Target, an RxLR effector protein from Peronospora belbahrii (possibly just one domain of it): MDKMKKATEKLKEFGLEKIKIVDTLFKNQLFEKYESYMRSAFGSKSDMVIIKMLEDNLGDTIVAKQIAAGDELMAEWRTKQFKLWLIEGKQPDDVKSKSKTNAADELLKQVWRTYEIFHGKRKVT

Starting binder, a 114-residue nanobody (VHH): QVQLQESGGGLVQAGGSLRLSCAASGSLRSDDFVGWYRQAPGKQREFVAISAYGLTRYAGSVKGRFTISRDNAKNTVYLQMNSLEPEDTAVYYCNVEAGGTDYWGQGTQVTVSA

Predicted structure:
């Protein structure tokens, strides 16, 4: 079985694709088990694949808000997600547009502003 | 602190190929950004290719012709440049982002003649 297919099956086995309450996903004990499985299966690529799996099943906005709602320990996850976004060609304006659809969503505004700074430092047009 | 040294530039006829190398003085992690940028005379430095986690992204003007790769055992980043055009003439710079810090090489000249 393809490693990516097994990664998806494991995510769903642990119910992690259904977690939408802010600041709960990365604190879930089953997430720690998922992370351990993914480290064993993907080695140094595991964090990137975890982010891709979470985004594919929850949406990039939900994952970004989970990370933004966390404490300073989530800064590494934020940087990894922003690296992935930059590689995939996501623009700050794509995130800004989503924050305007929900003007009361302060976490999404924080995500947009932080990504704008990160993106600007890389000089990718 | 990482020091980068590019090599492999030179003069090539249009349609030809070159392979650029970028040797890093320190260990490259698979999750470090590696990339290539270029600067033609009188222009701003522009993005060519970046890679992290085994994923790659290319500028539209080079997609399908250029391939970024890396050999972590040798701490070296490569740019394979095929089907070169005169518009590819520039100084090519290697970039590594590690731990939030950007490192740049001194550049290698690529000149593509008609």
């Amino acid at each position: 079985m393809d490693k990516m297919k097994k990664a998806t099956e494991k995510l769903k086995e642990f119910g992690l694709e259904k977690i939408k309450i802010v600041d709960t996903l990365f604190k879930n004990q089953l997430f720690e088990k998922y992370e351990s499985y993914m480290r064993s299966a993907f080695g140094s690529k595991s964090d990137m694949v975890i982010i891709k799996m979470l985004e594919d099943n929850l949406g990039d906005t939900i994952v970004a808000k989970q990370i933004a709602a966390g404490d300073e320990l989530m800064a590494e996850w934020r940087t990894k997600q922003f690296k992935l976004w930059l590689i995939e060609g996501k623009q700050p304006d794509d995130v800004k547009s989503k924050s305007k659809t929900n003007a009361a969503d302060e976490l999404l505004k924080q995500v947009w502003r932080t990504y704008e700074i990160f993106h600007g430092k890389r000089k990718v047009t | 602190q990482v020091q980068l040294q590019e090599s492999g530039g030179g003069l090539v006829q249009a349609g030809g190929s070159l392979r650029l190398s970028c040797a890093a003085s320190g260990s490259l992690r698979s999750d470090d950004f590696v990339g290539w940028y270029r600067q033609a005379p009188g222009k701003q430095r522009e993005f060519v290719a970046i890679s992290a986690y085994g994923l790659t992204r290319y500028a539209g003007s080079v997609k399908g012709r250029f391939t970024i790769s890396r050999d972590n055992a040798k701490n070296t980043v490569y740019l394979q440049m095929n089907s070169l055009e005169p518009e590819d003439t520039a100084v090519y710079y290697c970039n590594v982002e590690a731990g939030g810090t950007d490192y740049w090489g001194q550049g290698t000249q690529v000149t593509v003649s008609a």

The site lay mostly on helices, taking in target residues K45 and M48, a stretch from T79 to E88, and K121 and R122. Loops supplied S44, G89 and the K123 to T125 tail. The surface mixed positive side chains with hydrophobic ones such as M48, L86, I87 and V124, and the nanobody met it with all three CDRs and some framework. Numbering is sequential along each chain, with no antibody scheme applied. All structures and outcomes here were computed, so a better or worse result describes the quality of a predicted interface and was never checked by experiment.

The first mutant changed the binder's E to W at position 97, in CDR3, and came out behind the starting design in the prediction. E97 had formed salt bridges with target K83 and R122 and also lain against R122. With tryptophan there, the complex could not be modelled reliably. Putting a bulky neutral ring in place of an acid probably removed useful charge pairing.

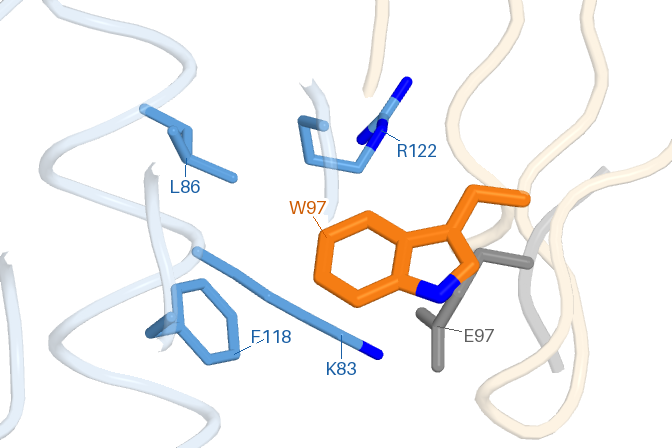
E to W at binder position 97 near target K83 and R122, with the old side chain in gray, the new one in orange and target residues in blue. These views use one predicted model apiece and draw its polar contacts as dashes; the description keeps to bonds found in a majority of the models.

Changing S to D at position 30, in CDR1, had a positive predicted effect. The aspartate kept the serine's hydrogen bond to target S44, and elsewhere binder N95 gained a hydrogen bond to target R122. An acid may suit the neighborhood of target K45, but no salt bridge appeared in this model, so the local contacts did not explain the gain. This became the best design so far, and D30 was carried forward.

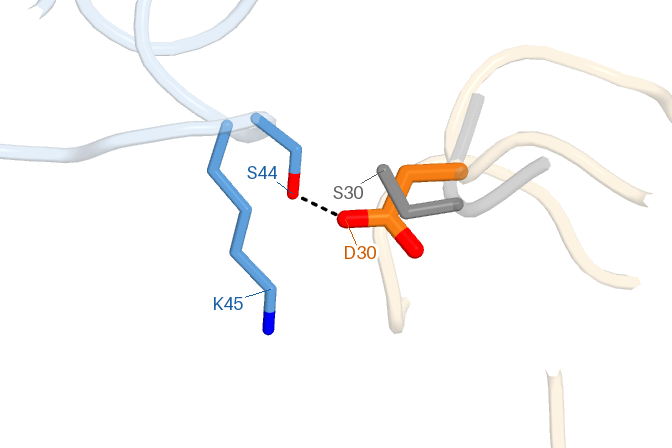
S to D at binder position 30, with target S44 and K45.

With E to D at position 97, the modelled interaction got much weaker. In the best design so far, E97 paired with target K83 and rested against R122, whereas the aspartate version had no dependable placement. Aspartate has the same charge but is one carbon shorter, which suggested that the acid needed glutamate's reach.

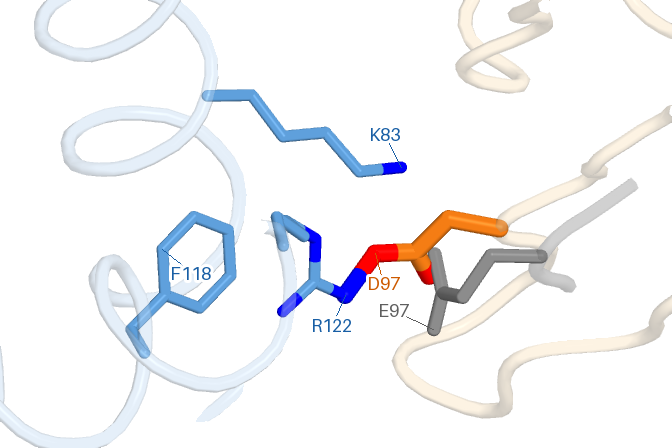
E to D at binder position 97, shown with target K83, F118 and R122.

F to Y at position 33, in CDR1, was disfavored by the calculation. F33 had nestled among target K83, L86, I87, F118 and R122, and the mutant's binding mode was left uncertain. Lysine and arginine have long hydrocarbon stems, so this spot was greasier than the charges would imply. The added hydroxyl may have found neither room nor a partner.

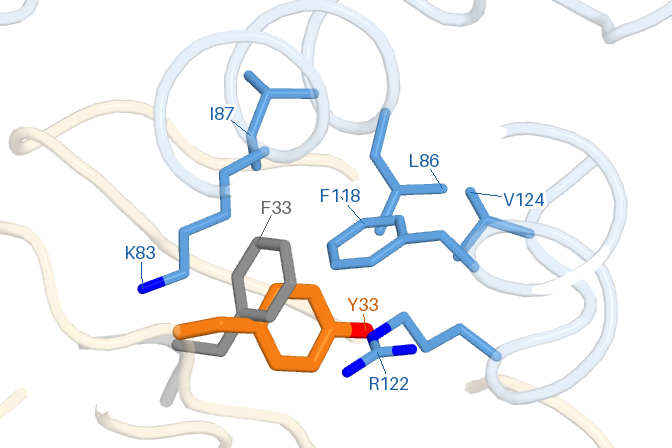
F to Y at binder position 33, among target K83, L86, I87, F118 and R122.

A mutant with D to F at position 30 was far inferior by the score. Phenylalanine cannot make the side-chain hydrogen bond that D30 offered target S44, and no trustworthy complex emerged. That polar link may have mattered in this particular design, though there were no new contacts to check the idea against.

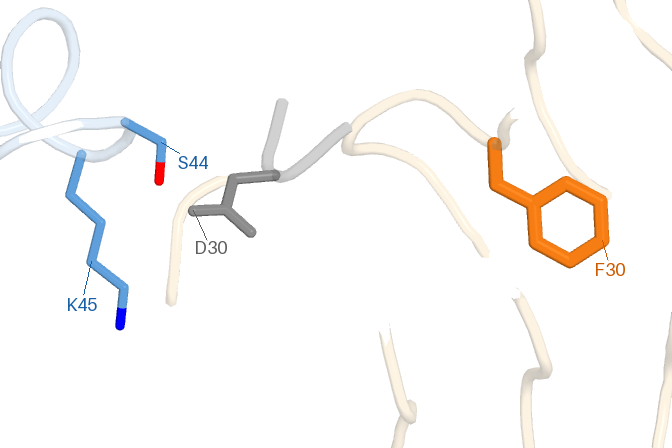
D to F at binder position 30, laid onto the earlier design's pose beside target S44 and K45.

Over in CDR2, R to N at position 57 had a strongly negative predicted effect. R57 had hydrogen-bonded to the backbone of target L86 and T125 while lying along G89 and V124, linking the end of a helix to the tail. The asparagine mutant could not be placed with any certainty. Its side chain was probably too short to span that gap.

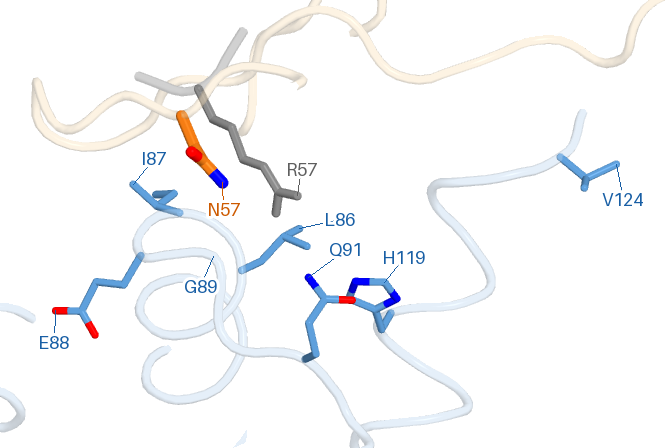
R to N at binder position 57, near target L86, G89 and V124.

The calculation heavily disfavored Y to E at position 53, also in CDR2. The tyrosine had leaned on target M48, and the glutamate version gave no credible arrangement of the two proteins. Nearby lysines might make an acid look attractive, but the ring's nonpolar surface was apparently worth more than any charge pairing on offer.

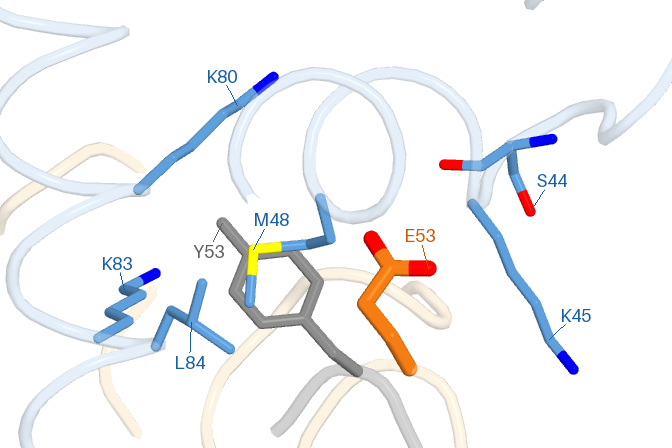
Y to E at binder position 53, with target M48, K80, K83 and L84.

F to I at position 33 came out behind in the prediction. Of the phenylalanine's partners, isoleucine retained only target K83 and let go of L86, I87, F118 and R122. Binder E97 regained its salt bridge with R122, but binder R57 lost touch with V124, and N95 lost its hydrogen bond to R122. Isoleucine is hydrophobic, so the likely problem was shape: it branches right next to the backbone and may not have projected well into the space.

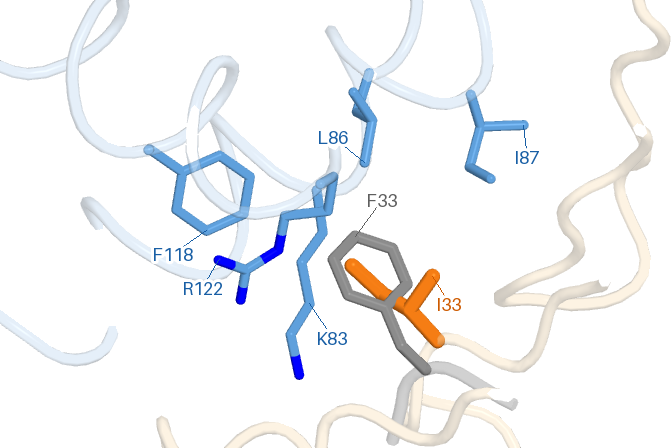
F to I at binder position 33, facing target K83, L86, I87, F118 and R122.

Changing F to H at position 33 made the modelled interaction far weaker, and the resulting complex was too uncertain to read. Histidine keeps a flat ring but is much more polar. That was plausibly a poor match for target L86, I87 and F118, which the phenylalanine had touched.

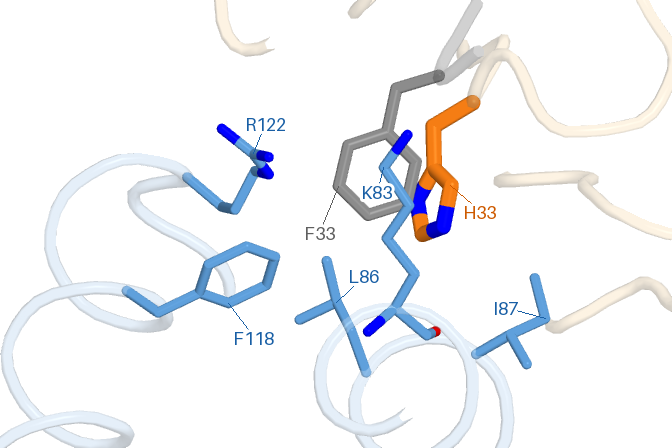
F to H at binder position 33, alongside target K83, L86, I87, F118 and R122.

R to Q at position 57 finished far behind in the prediction, with no reliable binding geometry. Glutamine is longer than asparagine and can donate hydrogen bonds. It still lacks arginine's length and charge, either of which may have been needed to engage the backbone of target L86 and T125.

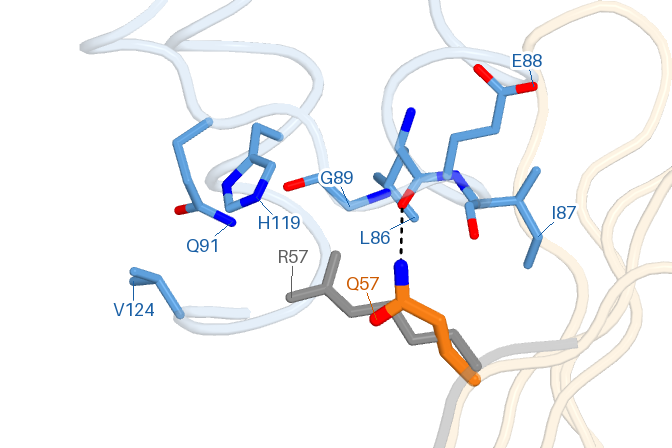
R to Q at binder position 57, shown with target L86, G89 and V124.

The predicted effect of F to N at position 33 was sharply negative. Asparagine is small and polar, with little to replace the ring's contact with the hydrophobic residues and the stems of target K83 and R122. The model did not settle on a convincing complex, consistent with the poor showing of the other polar replacements here.

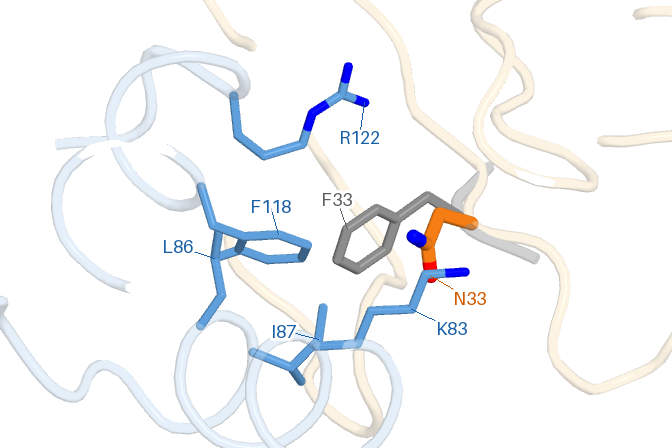
F to N at binder position 33, laid onto the earlier design's pose among target K83, L86, I87, F118 and R122.

Going larger, F to W at position 33 was greatly inferior by the score and also left the binder's placement in doubt. Tryptophan has plenty of nonpolar surface, but its fused rings may have been too big for the space phenylalanine occupied between target K83, I87 and R122.

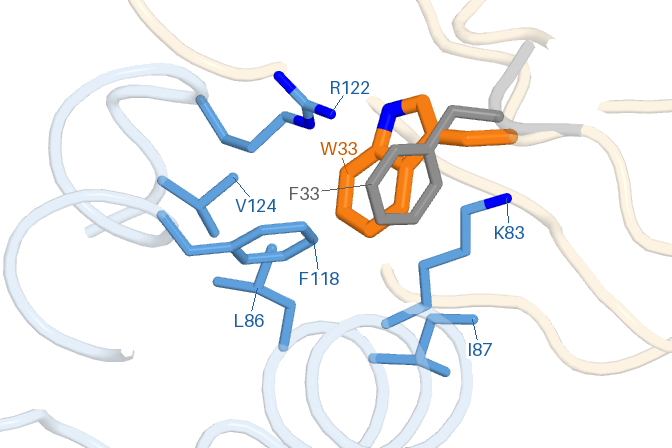
F to W at binder position 33, with target K83, L86, I87, F118, R122 and V124.

For Y to T at position 53, the modelled interaction weakened greatly, and no dependable structure of the complex came out. Threonine keeps a hydroxyl but is much shorter and probably could not reach target M48. Together with the glutamate result, this pointed to the ring as the useful part of the tyrosine.

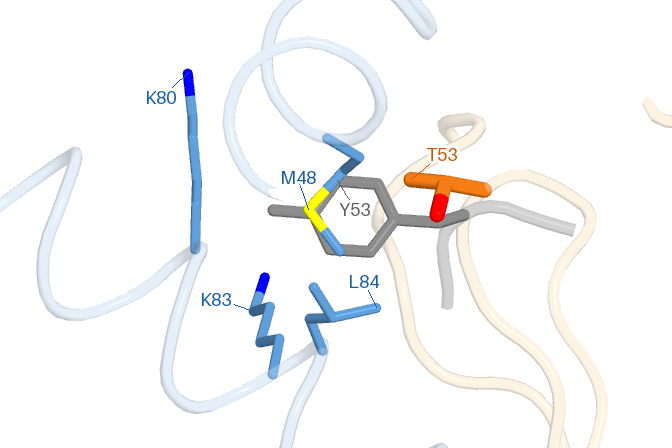
Y to T at binder position 53, near target M48, K80, K83 and L84.

R to K at position 57 was strongly disfavored by the calculation. Lysine preserved the positive charge and much of the length, yet its mutant had no well-defined binding mode either. The likely missing piece was arginine's flat guanidinium group, which can donate hydrogen bonds in several directions and had served the backbone of both target L86 and T125.

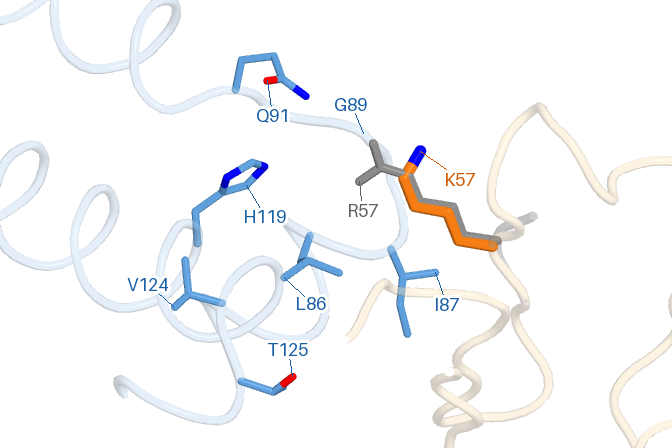
R to K at binder position 57, beside target L86, G89, V124 and T125.

With Y to W at position 53, the design came out far ahead in the prediction. Tyrosine had touched only target M48, while tryptophan kept that contact and extended to K80, K83 and L84. Binder L55 also came against M48, and D30 fitted more closely against S44. The broader ring appeared to cover a patch made of methionine, leucine and lysine stems that tyrosine had only partly used. The best design so far now carried both D30 and W53.

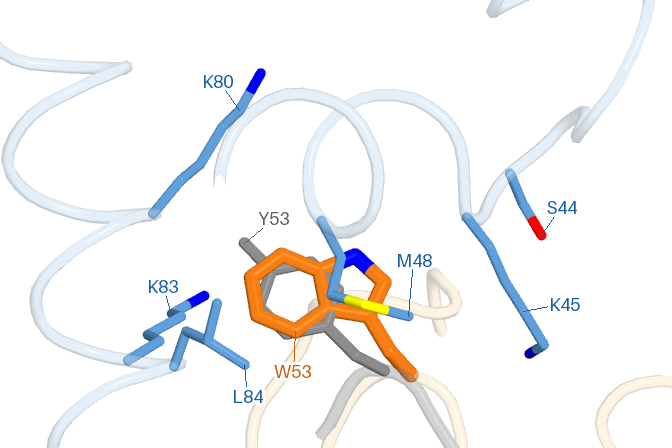
Y to W at binder position 53, with target M48, K80, K83 and L84.

On that background, F to L at position 33 was superior by the score. Leucine held on to target K83 and R122 but gave up the phenylalanine's contacts with I87 and F118. Around it, binder I50 gained contact with I87 and V124, and binder R57 exchanged a hydrogen bond to the L86 backbone for one to the T125 backbone. R57 also moved off V124, and framework Y37 lost its hydrogen bond to the R122 backbone.

With gains and losses so mixed, the contacts did not fully explain the result. A compact, flexible hydrophobic side chain may have let its neighbors settle better. L33 joined D30 and W53 in the best design so far.

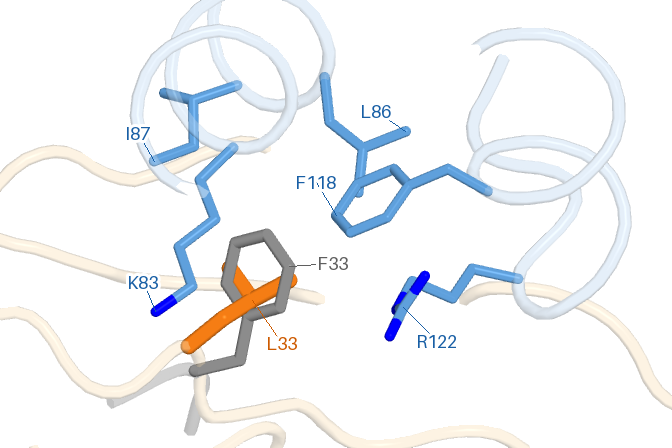
F to L at binder position 33, among target K83, L86, I87, F118 and R122.

Changing L to V at position 33 weakened the modelled interaction. Valine touched target K83 but no longer reached R122. The binder lost a salt bridge that D30 had by then formed with K45, along with I50's contact with V124 and R57's hydrogen bond to the T125 backbone. New contacts from binder A52 to I87, R57 to the L86 backbone and W104 to R122 did not make up for this. Valine and isoleucine both missed R122, which suggested that branching next to the backbone was unsuitable here.

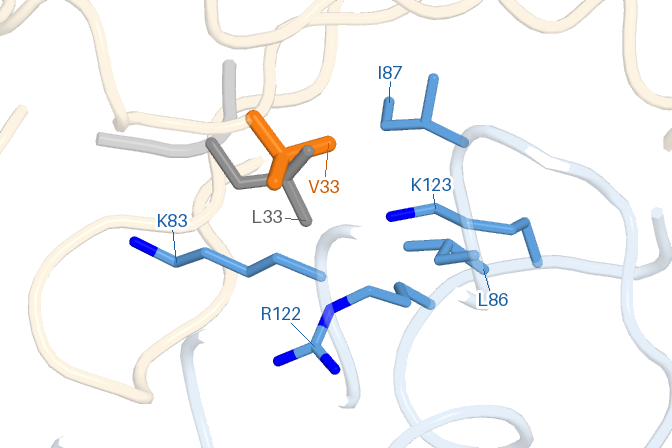
L to V at binder position 33, shown with target K83, L86, I87 and R122.

D to F at position 30, this time alongside W53 and L33, came out about level in the prediction. The aspartate's hydrogen bond to target S44 and salt bridge with K45 gave way to a ring lying against both residues, and binder D31 ended up near the like charge of target D47. The same change had been very costly earlier, so an improved interface elsewhere may have made the polar links dispensable. The best design so far stayed as it was, with D30.

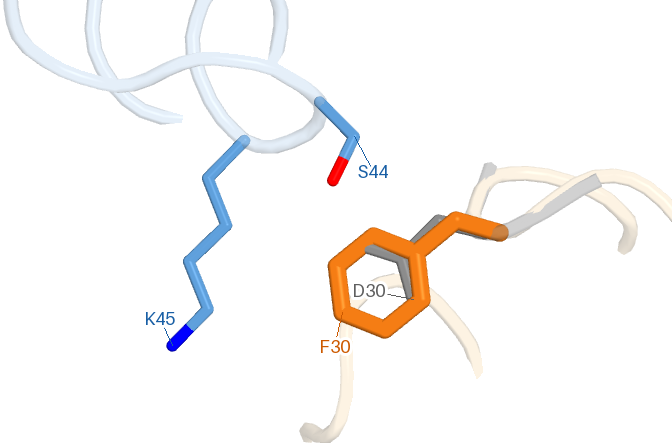
D to F at binder position 30, next to target S44 and K45.

The best design overall combined S to D at position 30, Y to W at position 53 and F to L at position 33. It was far ahead of the start in the prediction, and its interface was modelled with confidence.

Final sequence: QVQLQESGGGLVQAGGSLRLSCAASGSLRDDDLVGWYRQAPGKQREFVAISAWGLTRYAGSVKGRFTISRDNAKNTVYLQMNSLEPEDTAVYYCNVEAGGTDYWGQGTQVTVSA

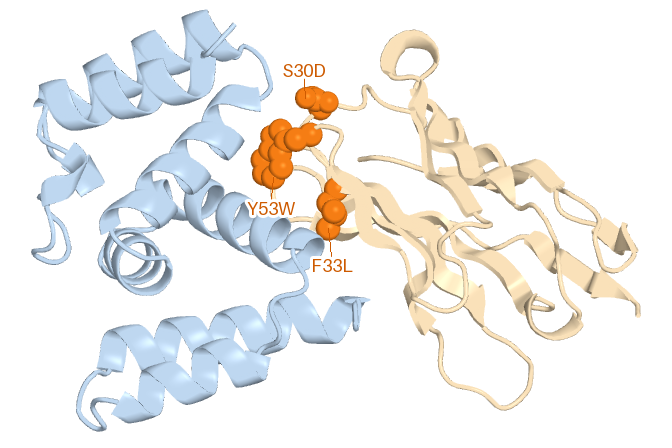
The whole final complex, with the target in pale blue, the binder in pale orange and the side chains that differ from the start as orange spheres.

For this target, the predictions favored hydrophobic cover on the helices, combined with well-placed charged side chains. Binder position 53 did best with a broad aromatic, tryptophan, over target M48, K80, K83 and L84. Position 33 did best with a medium-sized nonpolar residue that reached both K83 and R122, with leucine ahead of phenylalanine once W53 was present. Position 57 called for arginine, reaching to the target backbone, and position 97 for glutamate, pairing with K83. Aspartate was favored at position 30, though phenylalanine matched it in the improved design.

Binder D31, Y37, F47, I50, L55 and D102 completed the final interface but were never varied, so their preferences remained unknown. The predictions argued against small or acidic residues at 53, and against polar, oversized or beta-branched ones at 33. They also disfavored giving up arginine at 57 or glutamate at 97, even for a residue of the same charge.